Designing a minibinder against prefoldin subunit beta from Methanomicrobium

The most distinctive residue of this site is a tyrosine midway along a target helix, a broad aromatic ring with a polar edge. The target is prefoldin subunit beta, part of a chaperone that passes unfolded proteins to a chaperonin. Around the tyrosine runs a mostly greasy stripe of phenylalanine, leucine and isoleucine, flanked by charged and polar side chains. Every structure and every verdict below was computed; none has been tested at the bench.

Target sequence: MSKKTIIEINEKITNLREQLAGSLMSAEKEYRIRFEISDLQYESLQMQINDLHQKLESNQNKILKPPRNENNKSINCKRAIKDFYKQIEHLEMEQQTRIMNTDKERELIEKIKELRLKIQEQEDYLEKQKNIHMQKIK

Starting binder sequence: SKFLAALKKAKSSGSSADVFDAMDALTESLSKQISELRKGPDSDETFKKFKKLYKEFKEIWKAFRKL

The predicted pose of the binder on its target:
Amino acid sequence: MSKKTIIEINEKITNLREQLAGSLMSAEKEYRIRFEISDLQYESLQMQINDLHQKLESNQNKILKPPRNENNKSINCKRAIKDFYKQIEHLEMEQQTRIMNTDKERELIEKIKELRLKIQEQEDYLEKQKNIHMQKIK
Amino acid sequence: SKFLAALKKAKSSGSSADVFDAMDALTESLSKQISELRKGPDSDETFKKFKKLYKEFKEIWKAFRKL
Repeated sequence: MSKKTIIEINEKITNLREQLAGSLMSAEKEYRIRFEISDLQYESLQMQINDLHQKLESNQNKILKPPRNENNKSINCKRAIKDFYKQIEHLEMEQQTRIMNTDKERELIEKIKELRLKIQEQEDYLEKQKNIHMQKIK
Repeated sequence: SKFLAALKKAKSSGSSADVFDAMDALTESLSKQISELRKGPDSDETFKKFKKLYKEFKEIWKAFRKL
């Protein structure tokens, strides 16, 4: 889907470049055509960036594993915290880059809050394990 | 970055042709970097590189649109 649309944009760019190469024209018309090429290049790059972003987002869902035992749980907690921060960074990027209505923006903010709460839960677990370990050393 | 500095230098020259030439080179470079990240592993390092690239992309277009 996005590849077909990018192909259409590239065809428009090629046509405009052929106009620049093949015609004597006013400086004003040349400026307008080159500016349009830059706008089309921006649109194509934004589409490529969005496609890459979606690919990276879908892989984040692979990260959540159930814990197995206490030692493995501490390792999985650290990994989960890292992955939750990664998800938050993706959502904050969407918030900064997309035009969205108030309902969609509110939904995004609530998801970020939920992820931060999950991080706090994992950090609390790790802190409790450190305190238990310190007691055993004494 | 190196590209943002090149764009600013082209703008200070007063030549719109220089600006458009810089944008063409920049666009090709960014497209190649996106393609390389797409081929790379799905890892925290790839995501960090993507964030850096996207920040640069935003800064470049912001500077361009002030023309």

The distinctive tyrosine is the target's Tyr42. In the starting design, two binder helices lay along the stripe. From helix 2, Phe20 covered the target's Tyr31, Arg34 and Phe35, Asp24 paired with its Arg17 and Arg34, and Leu30 sat on its Leu45. From helix 3, Phe47, Phe50, Phe57, Trp61 and Phe64 covered the greasy stretch from the target's Leu56 back to its Phe35. Each candidate below was made from the best design so far.

The first candidate carried the mutation tryptophan 61 to arginine. Predicted affinity decreased sharply, and the starting design was kept. Binder Trp61 had rested on the target's Tyr42 and Leu45; with arginine, the model gave no dependable arrangement to read. A likely reason is that a charged side chain replaced a large aromatic one beside a greasy leucine.

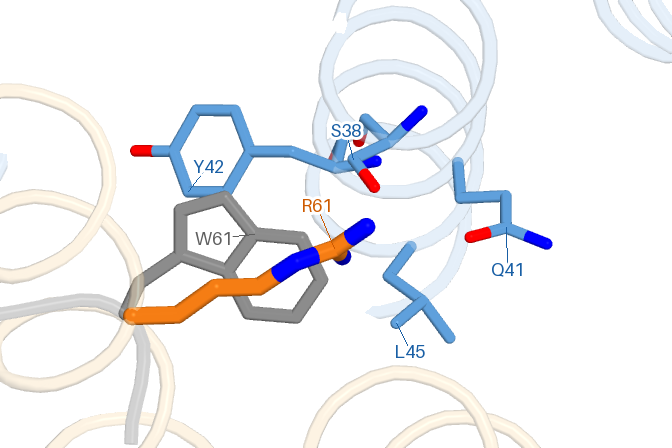
Tryptophan 61 to arginine, with the variant laid onto the earlier design's pose, near the target's Tyr42 and Leu45; the old side chain is gray, the new one orange and the target's residues blue. Only one of the repeated predictions is pictured each time, with dashes for its possible hydrogen bonds; a bond that most other predictions lack is treated as absent in the text.

Next came phenylalanine 50 to leucine. Predicted binding was about unchanged, so the candidate was not carried forward. Phe50 had touched the target's Ile49, Leu52, His53 and Leu56, while Leu50 kept only Leu52 and His53. Leucine is smaller but still greasy, which may be why little was lost; binder Asp42 also gained contact with the target's Leu56.

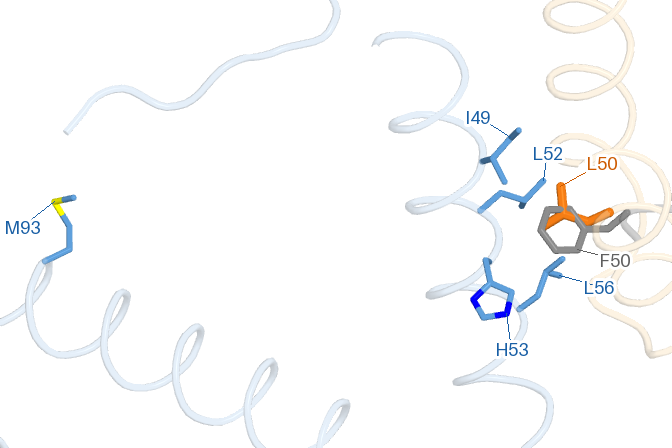
Phenylalanine 50 to leucine beside the target's Ile49, Leu52, His53 and Leu56.

The following candidate changed leucine 30 to valine, and it was expected to be a weaker binder. The best design so far stayed in place. Leu30 had packed against the target's Leu45, and no reliable contact could be assigned to Val30. Valine is shorter, so it probably filled the space against that leucine less well.

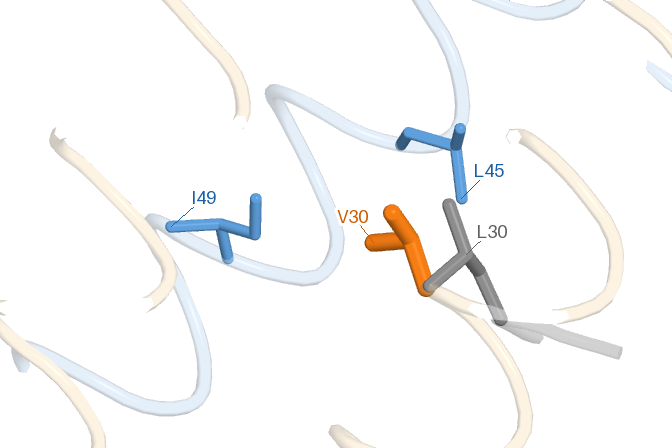
Leucine 30 to valine near the target's Leu45 and Ile49.

Phenylalanine 47 to leucine was then modelled, with a large predicted loss; the mutation was dropped. Phe47 had covered the target's Leu56, and the prediction for Leu47 was too uncertain to show what replaced that contact. Losing aromatic bulk is a plausible cause.

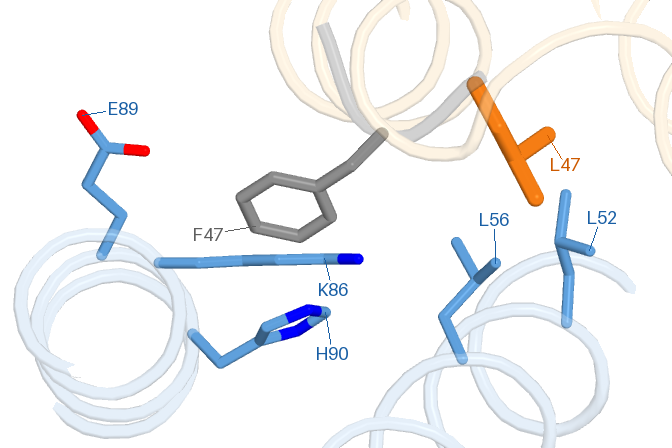
Phenylalanine 47 to leucine, with the variant laid onto the earlier design's pose, near the target's Leu52 and Leu56.

In another candidate, aspartate 24 became tyrosine. Predicted binding was weaker, and aspartate was retained. Asp24 had formed salt bridges with the target's Arg17 and Arg34 and a hydrogen bond to its Gln41. Tyr24 made a hydrogen bond to Arg17 and lay against Arg17, Ile37 and Gln41, but had no contact with Arg34. The neutral ring presumably could not replace a negative charge between two arginines.

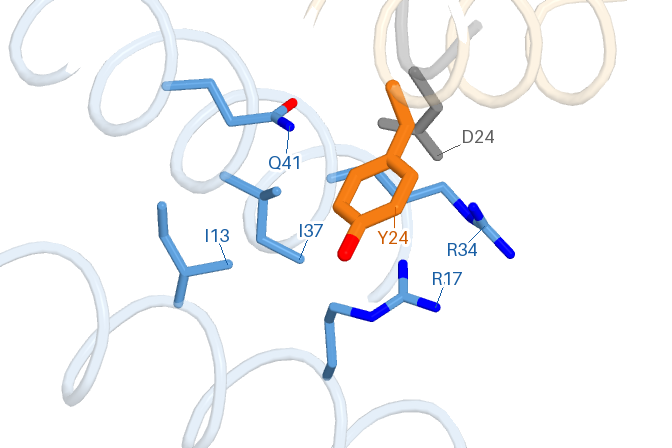
Aspartate 24 to tyrosine among the target's Arg17, Arg34, Ile37 and Gln41.

Aspartate 44 to tyrosine, at the start of helix 3, was computed to be strongly unfavorable and was not kept. Asp44 had held no lasting contact with the target, and the position of Tyr44 was not predicted with confidence. The contacts therefore do not explain this result.

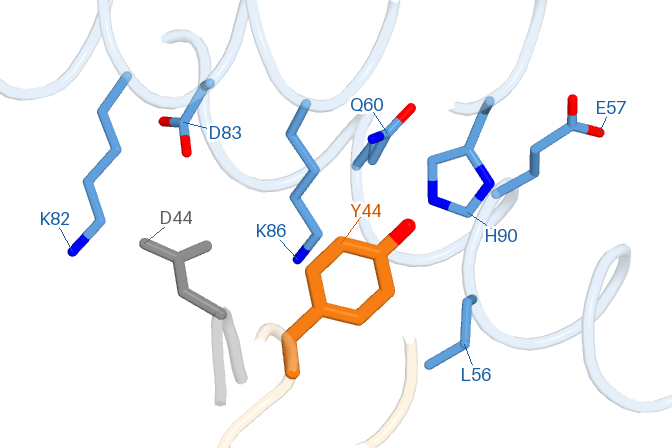
Aspartate 44 to tyrosine, with the variant laid onto the earlier design's pose, near the target's Leu56, Gln60 and Lys86.

For threonine 27 to methionine, predicted affinity fell by a large margin, leaving the best design so far unchanged. Thr27 had sat against the target's Gln41 and Leu45; Met27 had no trustworthy placement. Methionine is longer and bulkier, and may simply have been too large here.

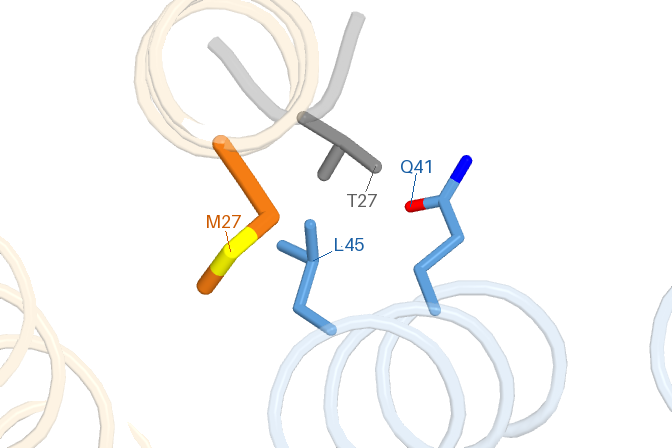
Threonine 27 to methionine, with the variant laid onto the earlier design's pose, beside the target's Gln41 and Leu45.

Serine 31 to lysine also brought a large predicted loss, and serine stayed. Ser31 had hydrogen-bonded to the target's Gln48, but the model offered no dependable contact for Lys31. A long, charged side chain may suit this close-packed position poorly.

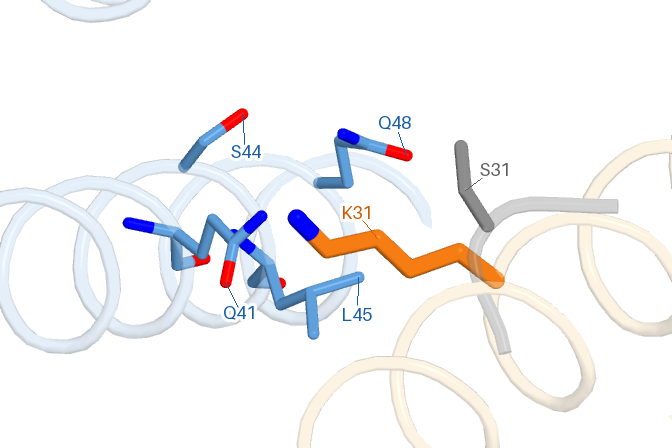
Serine 31 to lysine, with the variant laid onto the earlier design's pose, near the target's Leu45 and Gln48.

Two mutations came together in the next candidate: alanine 17 to leucine and phenylalanine 20 to threonine. It was expected to be a far weaker binder and was set aside. Ala17 had only grazed the target's Arg34, whereas Phe20 had covered Tyr31, Arg34 and Phe35. Neither new side chain could be placed with confidence. Losing the ring at 20 may have mattered, but the pair cannot be separated.

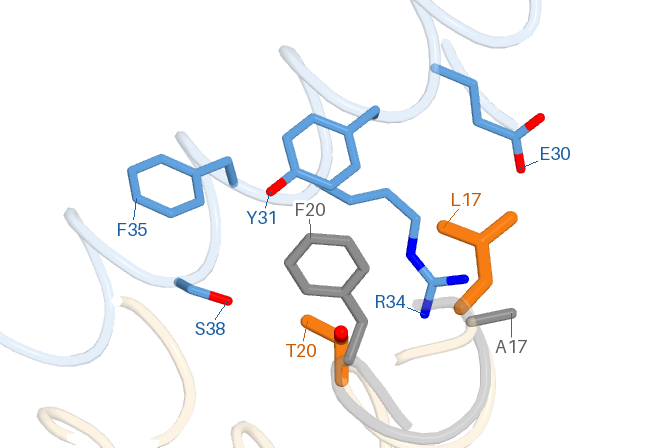
Alanine 17 to leucine and phenylalanine 20 to threonine, with the variant laid onto the earlier design's pose, near the target's Tyr31, Arg34 and Phe35.

Another pair followed, serine 31 to tyrosine with phenylalanine 64 to serine. The combination was computed to be highly unfavorable, so neither mutation was kept. Ser31 had bonded to the target's Gln48, and Phe64 had covered its Phe35 and Ser38; the new interface was left unresolved. Added bulk at 31 and lost bulk at 64 are both possible causes.

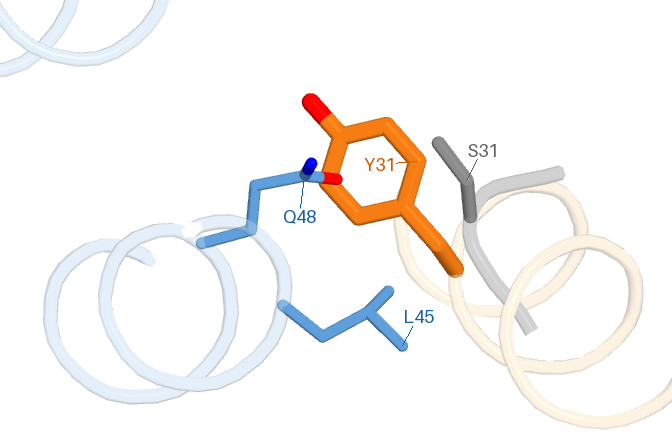
Serine 31 to tyrosine, with the variant laid onto the earlier design's pose, near the target's Leu45 and Gln48.

Serine 31 to threonine was modelled together with tyrosine 54 to lysine. Predicted affinity increased, and both mutations were carried forward. Thr31 lost the hydrogen bond to the target's Gln48, keeping faint contact with it and Leu45. Lys54 still lay along Ile49, as Tyr54 had, perhaps through the greasy part of its chain. Elsewhere, binder Thr27 gained a hydrogen bond to Gln41 and Leu53 reached Ile49, while Ile34 lost Ile49. Credit cannot be divided between the two mutations.

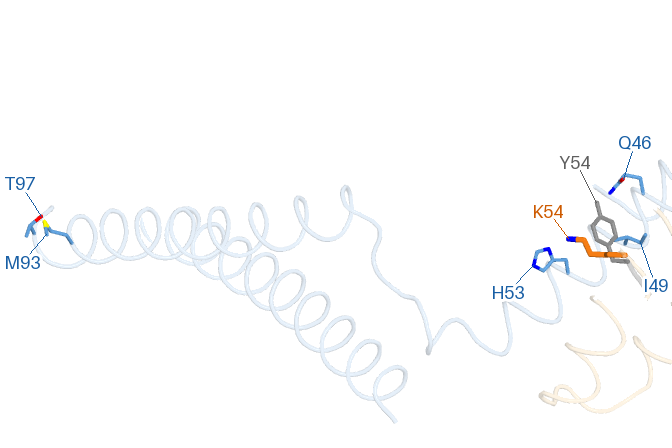
Tyrosine 54 to lysine beside the target's Gln46, Ile49 and His53.

Tryptophan 61 to arginine was then modelled again, in this new background. This time there was a predicted gain, and arginine was carried forward. Arg61 kept the target's Tyr42 but gave up Leu45. Binder Phe64 now also met Asp39, Leu67 met Phe35, and the Thr27 bond to Gln41 disappeared. A positive charge may suit a tyrosine with an acidic neighbor, but the contacts do not show why the earlier background responded so differently.

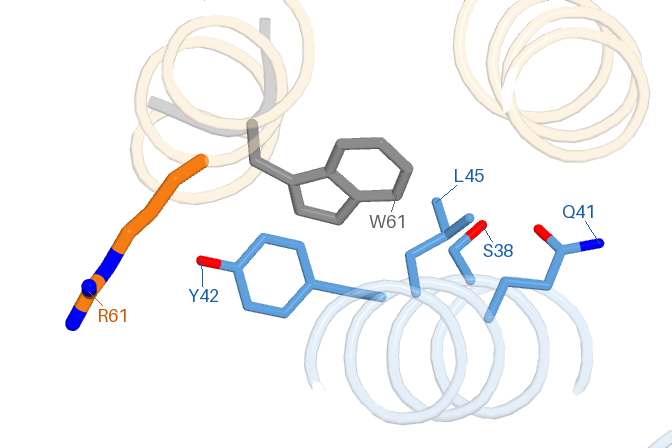
Tryptophan 61 to arginine in the newer background, near the target's Ser38, Tyr42 and Leu45.

Phenylalanine 50 to leucine was also repeated on the updated design. Now the predicted loss was large, and phenylalanine remained. Leu50 kept the target's Leu52, His53 and Leu56 but lost Ile49. Binder Asp24 lost Arg17 and Gln41, and Thr27 lost Leu45, despite small gains by Ile34, Arg38 and Asp42. The smaller side chain may have loosened the packing, this time with wider consequences.

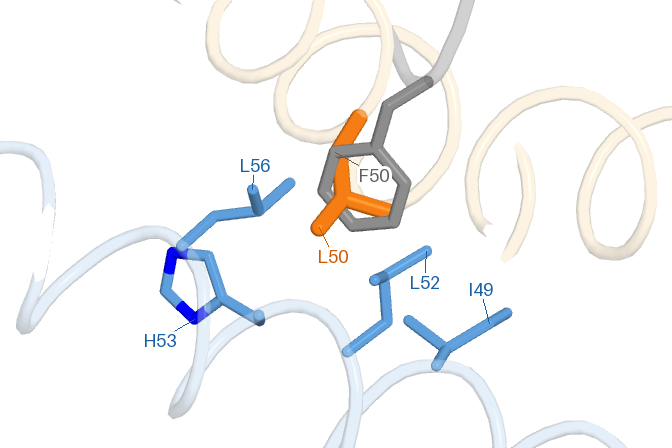
Phenylalanine 50 to leucine in the newer background, near the target's Ile49, Leu52, His53 and Leu56.

The next candidate joined phenylalanine 20 to tyrosine with arginine 38 to leucine. Predicted binding was weaker, and the pair was not adopted. Tyr20 kept all of Phe20's target contacts and added Ser38. Leu38 packed on the target's Leu52 and kept the backbone hydrogen bond to Lys55, but lost Arg38's salt bridge with Asp51. That lost charge pairing is a reasonable suspect, though the mutations were not tested apart.

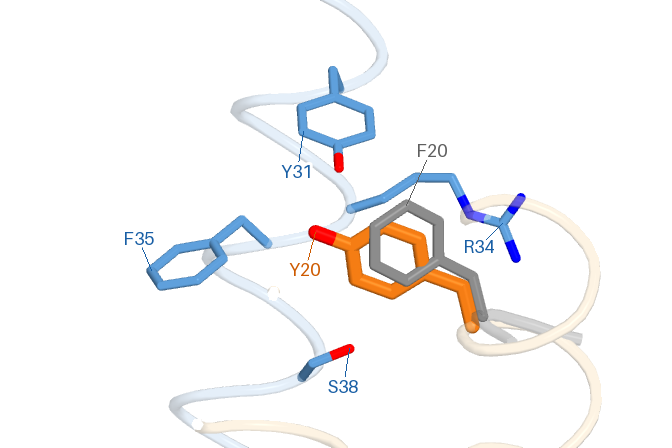
Phenylalanine 20 to tyrosine, with the old binder laid onto the new pose, near the target's Tyr31, Arg34, Phe35 and Ser38.

Phenylalanine 64 to methionine was computed to be favorable and became part of the best design so far. Met64 held the same target residues as Phe64: Phe35, Ser38 and Asp39. Arg61 gained a salt bridge with Asp39, and the backbone of Leu67 a hydrogen bond to Tyr31, while Asp24 kept Arg34 but lost Arg17 and Gln41. Flexible, greasy methionine may have allowed this rearrangement.

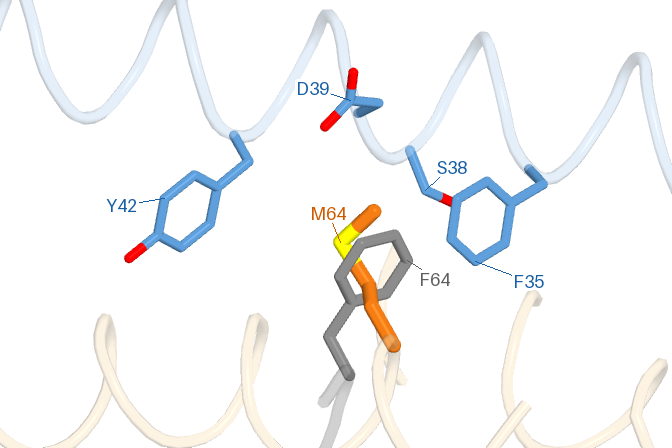
Phenylalanine 64 to methionine near the target's Phe35, Ser38 and Asp39.

Phenylalanine 20 to aspartate was next paired with leucine 53 to tyrosine. Predicted affinity dropped steeply, and the best design so far was retained. Phe20 had covered the target's Tyr31, Arg34 and Phe35, and Leu53 its Ile49; neither replacement settled into a believable position. A small charged group is a poor substitute for a ring against aromatic neighbors, but the share of each mutation is unknown.

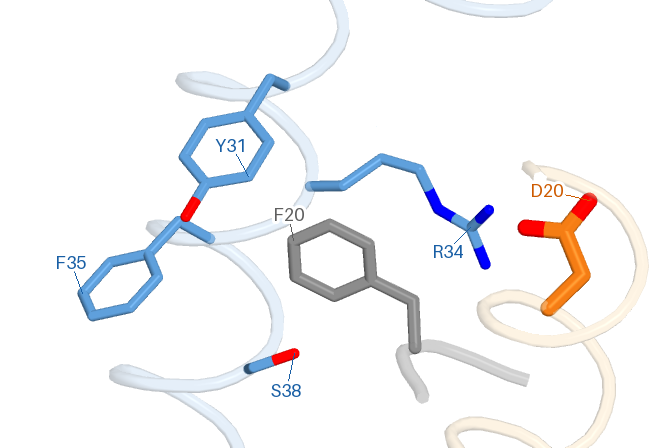
Phenylalanine 20 to aspartate, with the variant laid onto the earlier design's pose, near the target's Tyr31, Arg34 and Phe35.

Alanine 17 to phenylalanine left predicted binding essentially level, and alanine was kept. Ala17 had only brushed the target's Arg34, while Phe17 lay against Glu30 and Tyr31. The added contact may be too near the edge of the site to count for much.

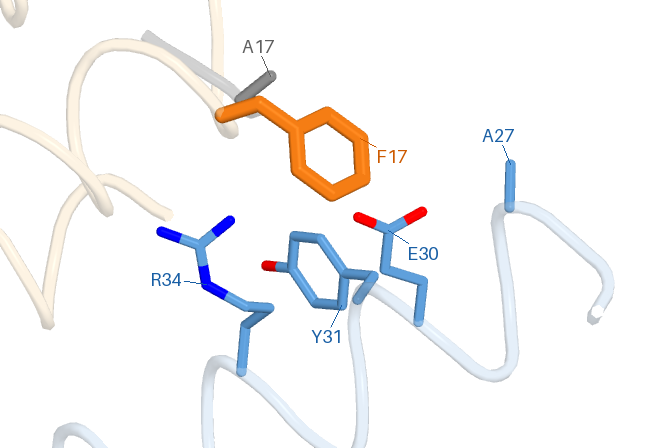
Alanine 17 to phenylalanine near the target's Glu30, Tyr31 and Arg34.

That was the last candidate. The overall best was therefore the design with threonine 31, lysine 54, arginine 61 and methionine 64, predicted to be a much stronger binder than the starting design.

Best binder sequence: SKFLAALKKAKSSGSSADVFDAMDALTESLTKQISELRKGPDSDETFKKFKKLKKEFKEIRKAMRKL

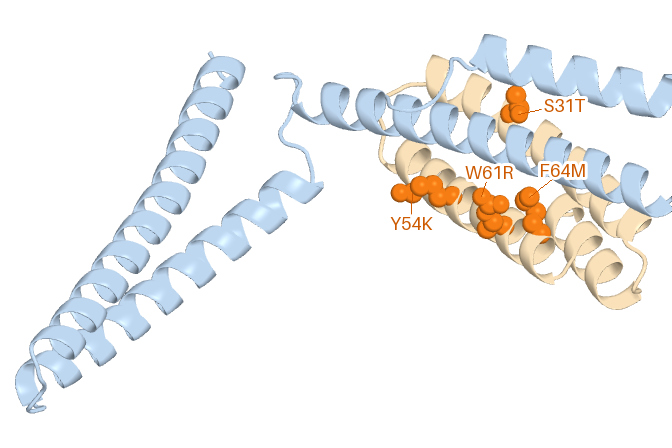
The whole complex, with the target pale blue, the binder pale orange and the side chains that differ from the start shown as orange spheres.

What does this target want from a binder? The predictions favor large greasy side chains along its stripe: leucine at 30, and phenylalanine at 47 and 50, although the cost of leucine at 50 depended on the background. Phenylalanine at 20 also looks valuable, but every replacement there came with a second mutation. At 64, methionine was favored over phenylalanine; serine fared badly only in a pair.

Charge is favored where the target offers its opposite: aspartate 24 facing Arg34, and arginine 61 near Asp39 and Tyr42, the latter only once the background had changed. Arginine 38 facing Asp51 is probably worth keeping, though its loss was never isolated. Threonine suits 27, and a small side chain seems best at 31, where lysine was strongly disfavored. Lysine at 54 was favored only in company with threonine 31.

The predictions advise against trimming the greasy core, crowding position 27, or placing tyrosine at 24 or 44. They also suggest that extra bulk at 17 earns little, and that a mutation is worth modelling again once its surroundings have changed.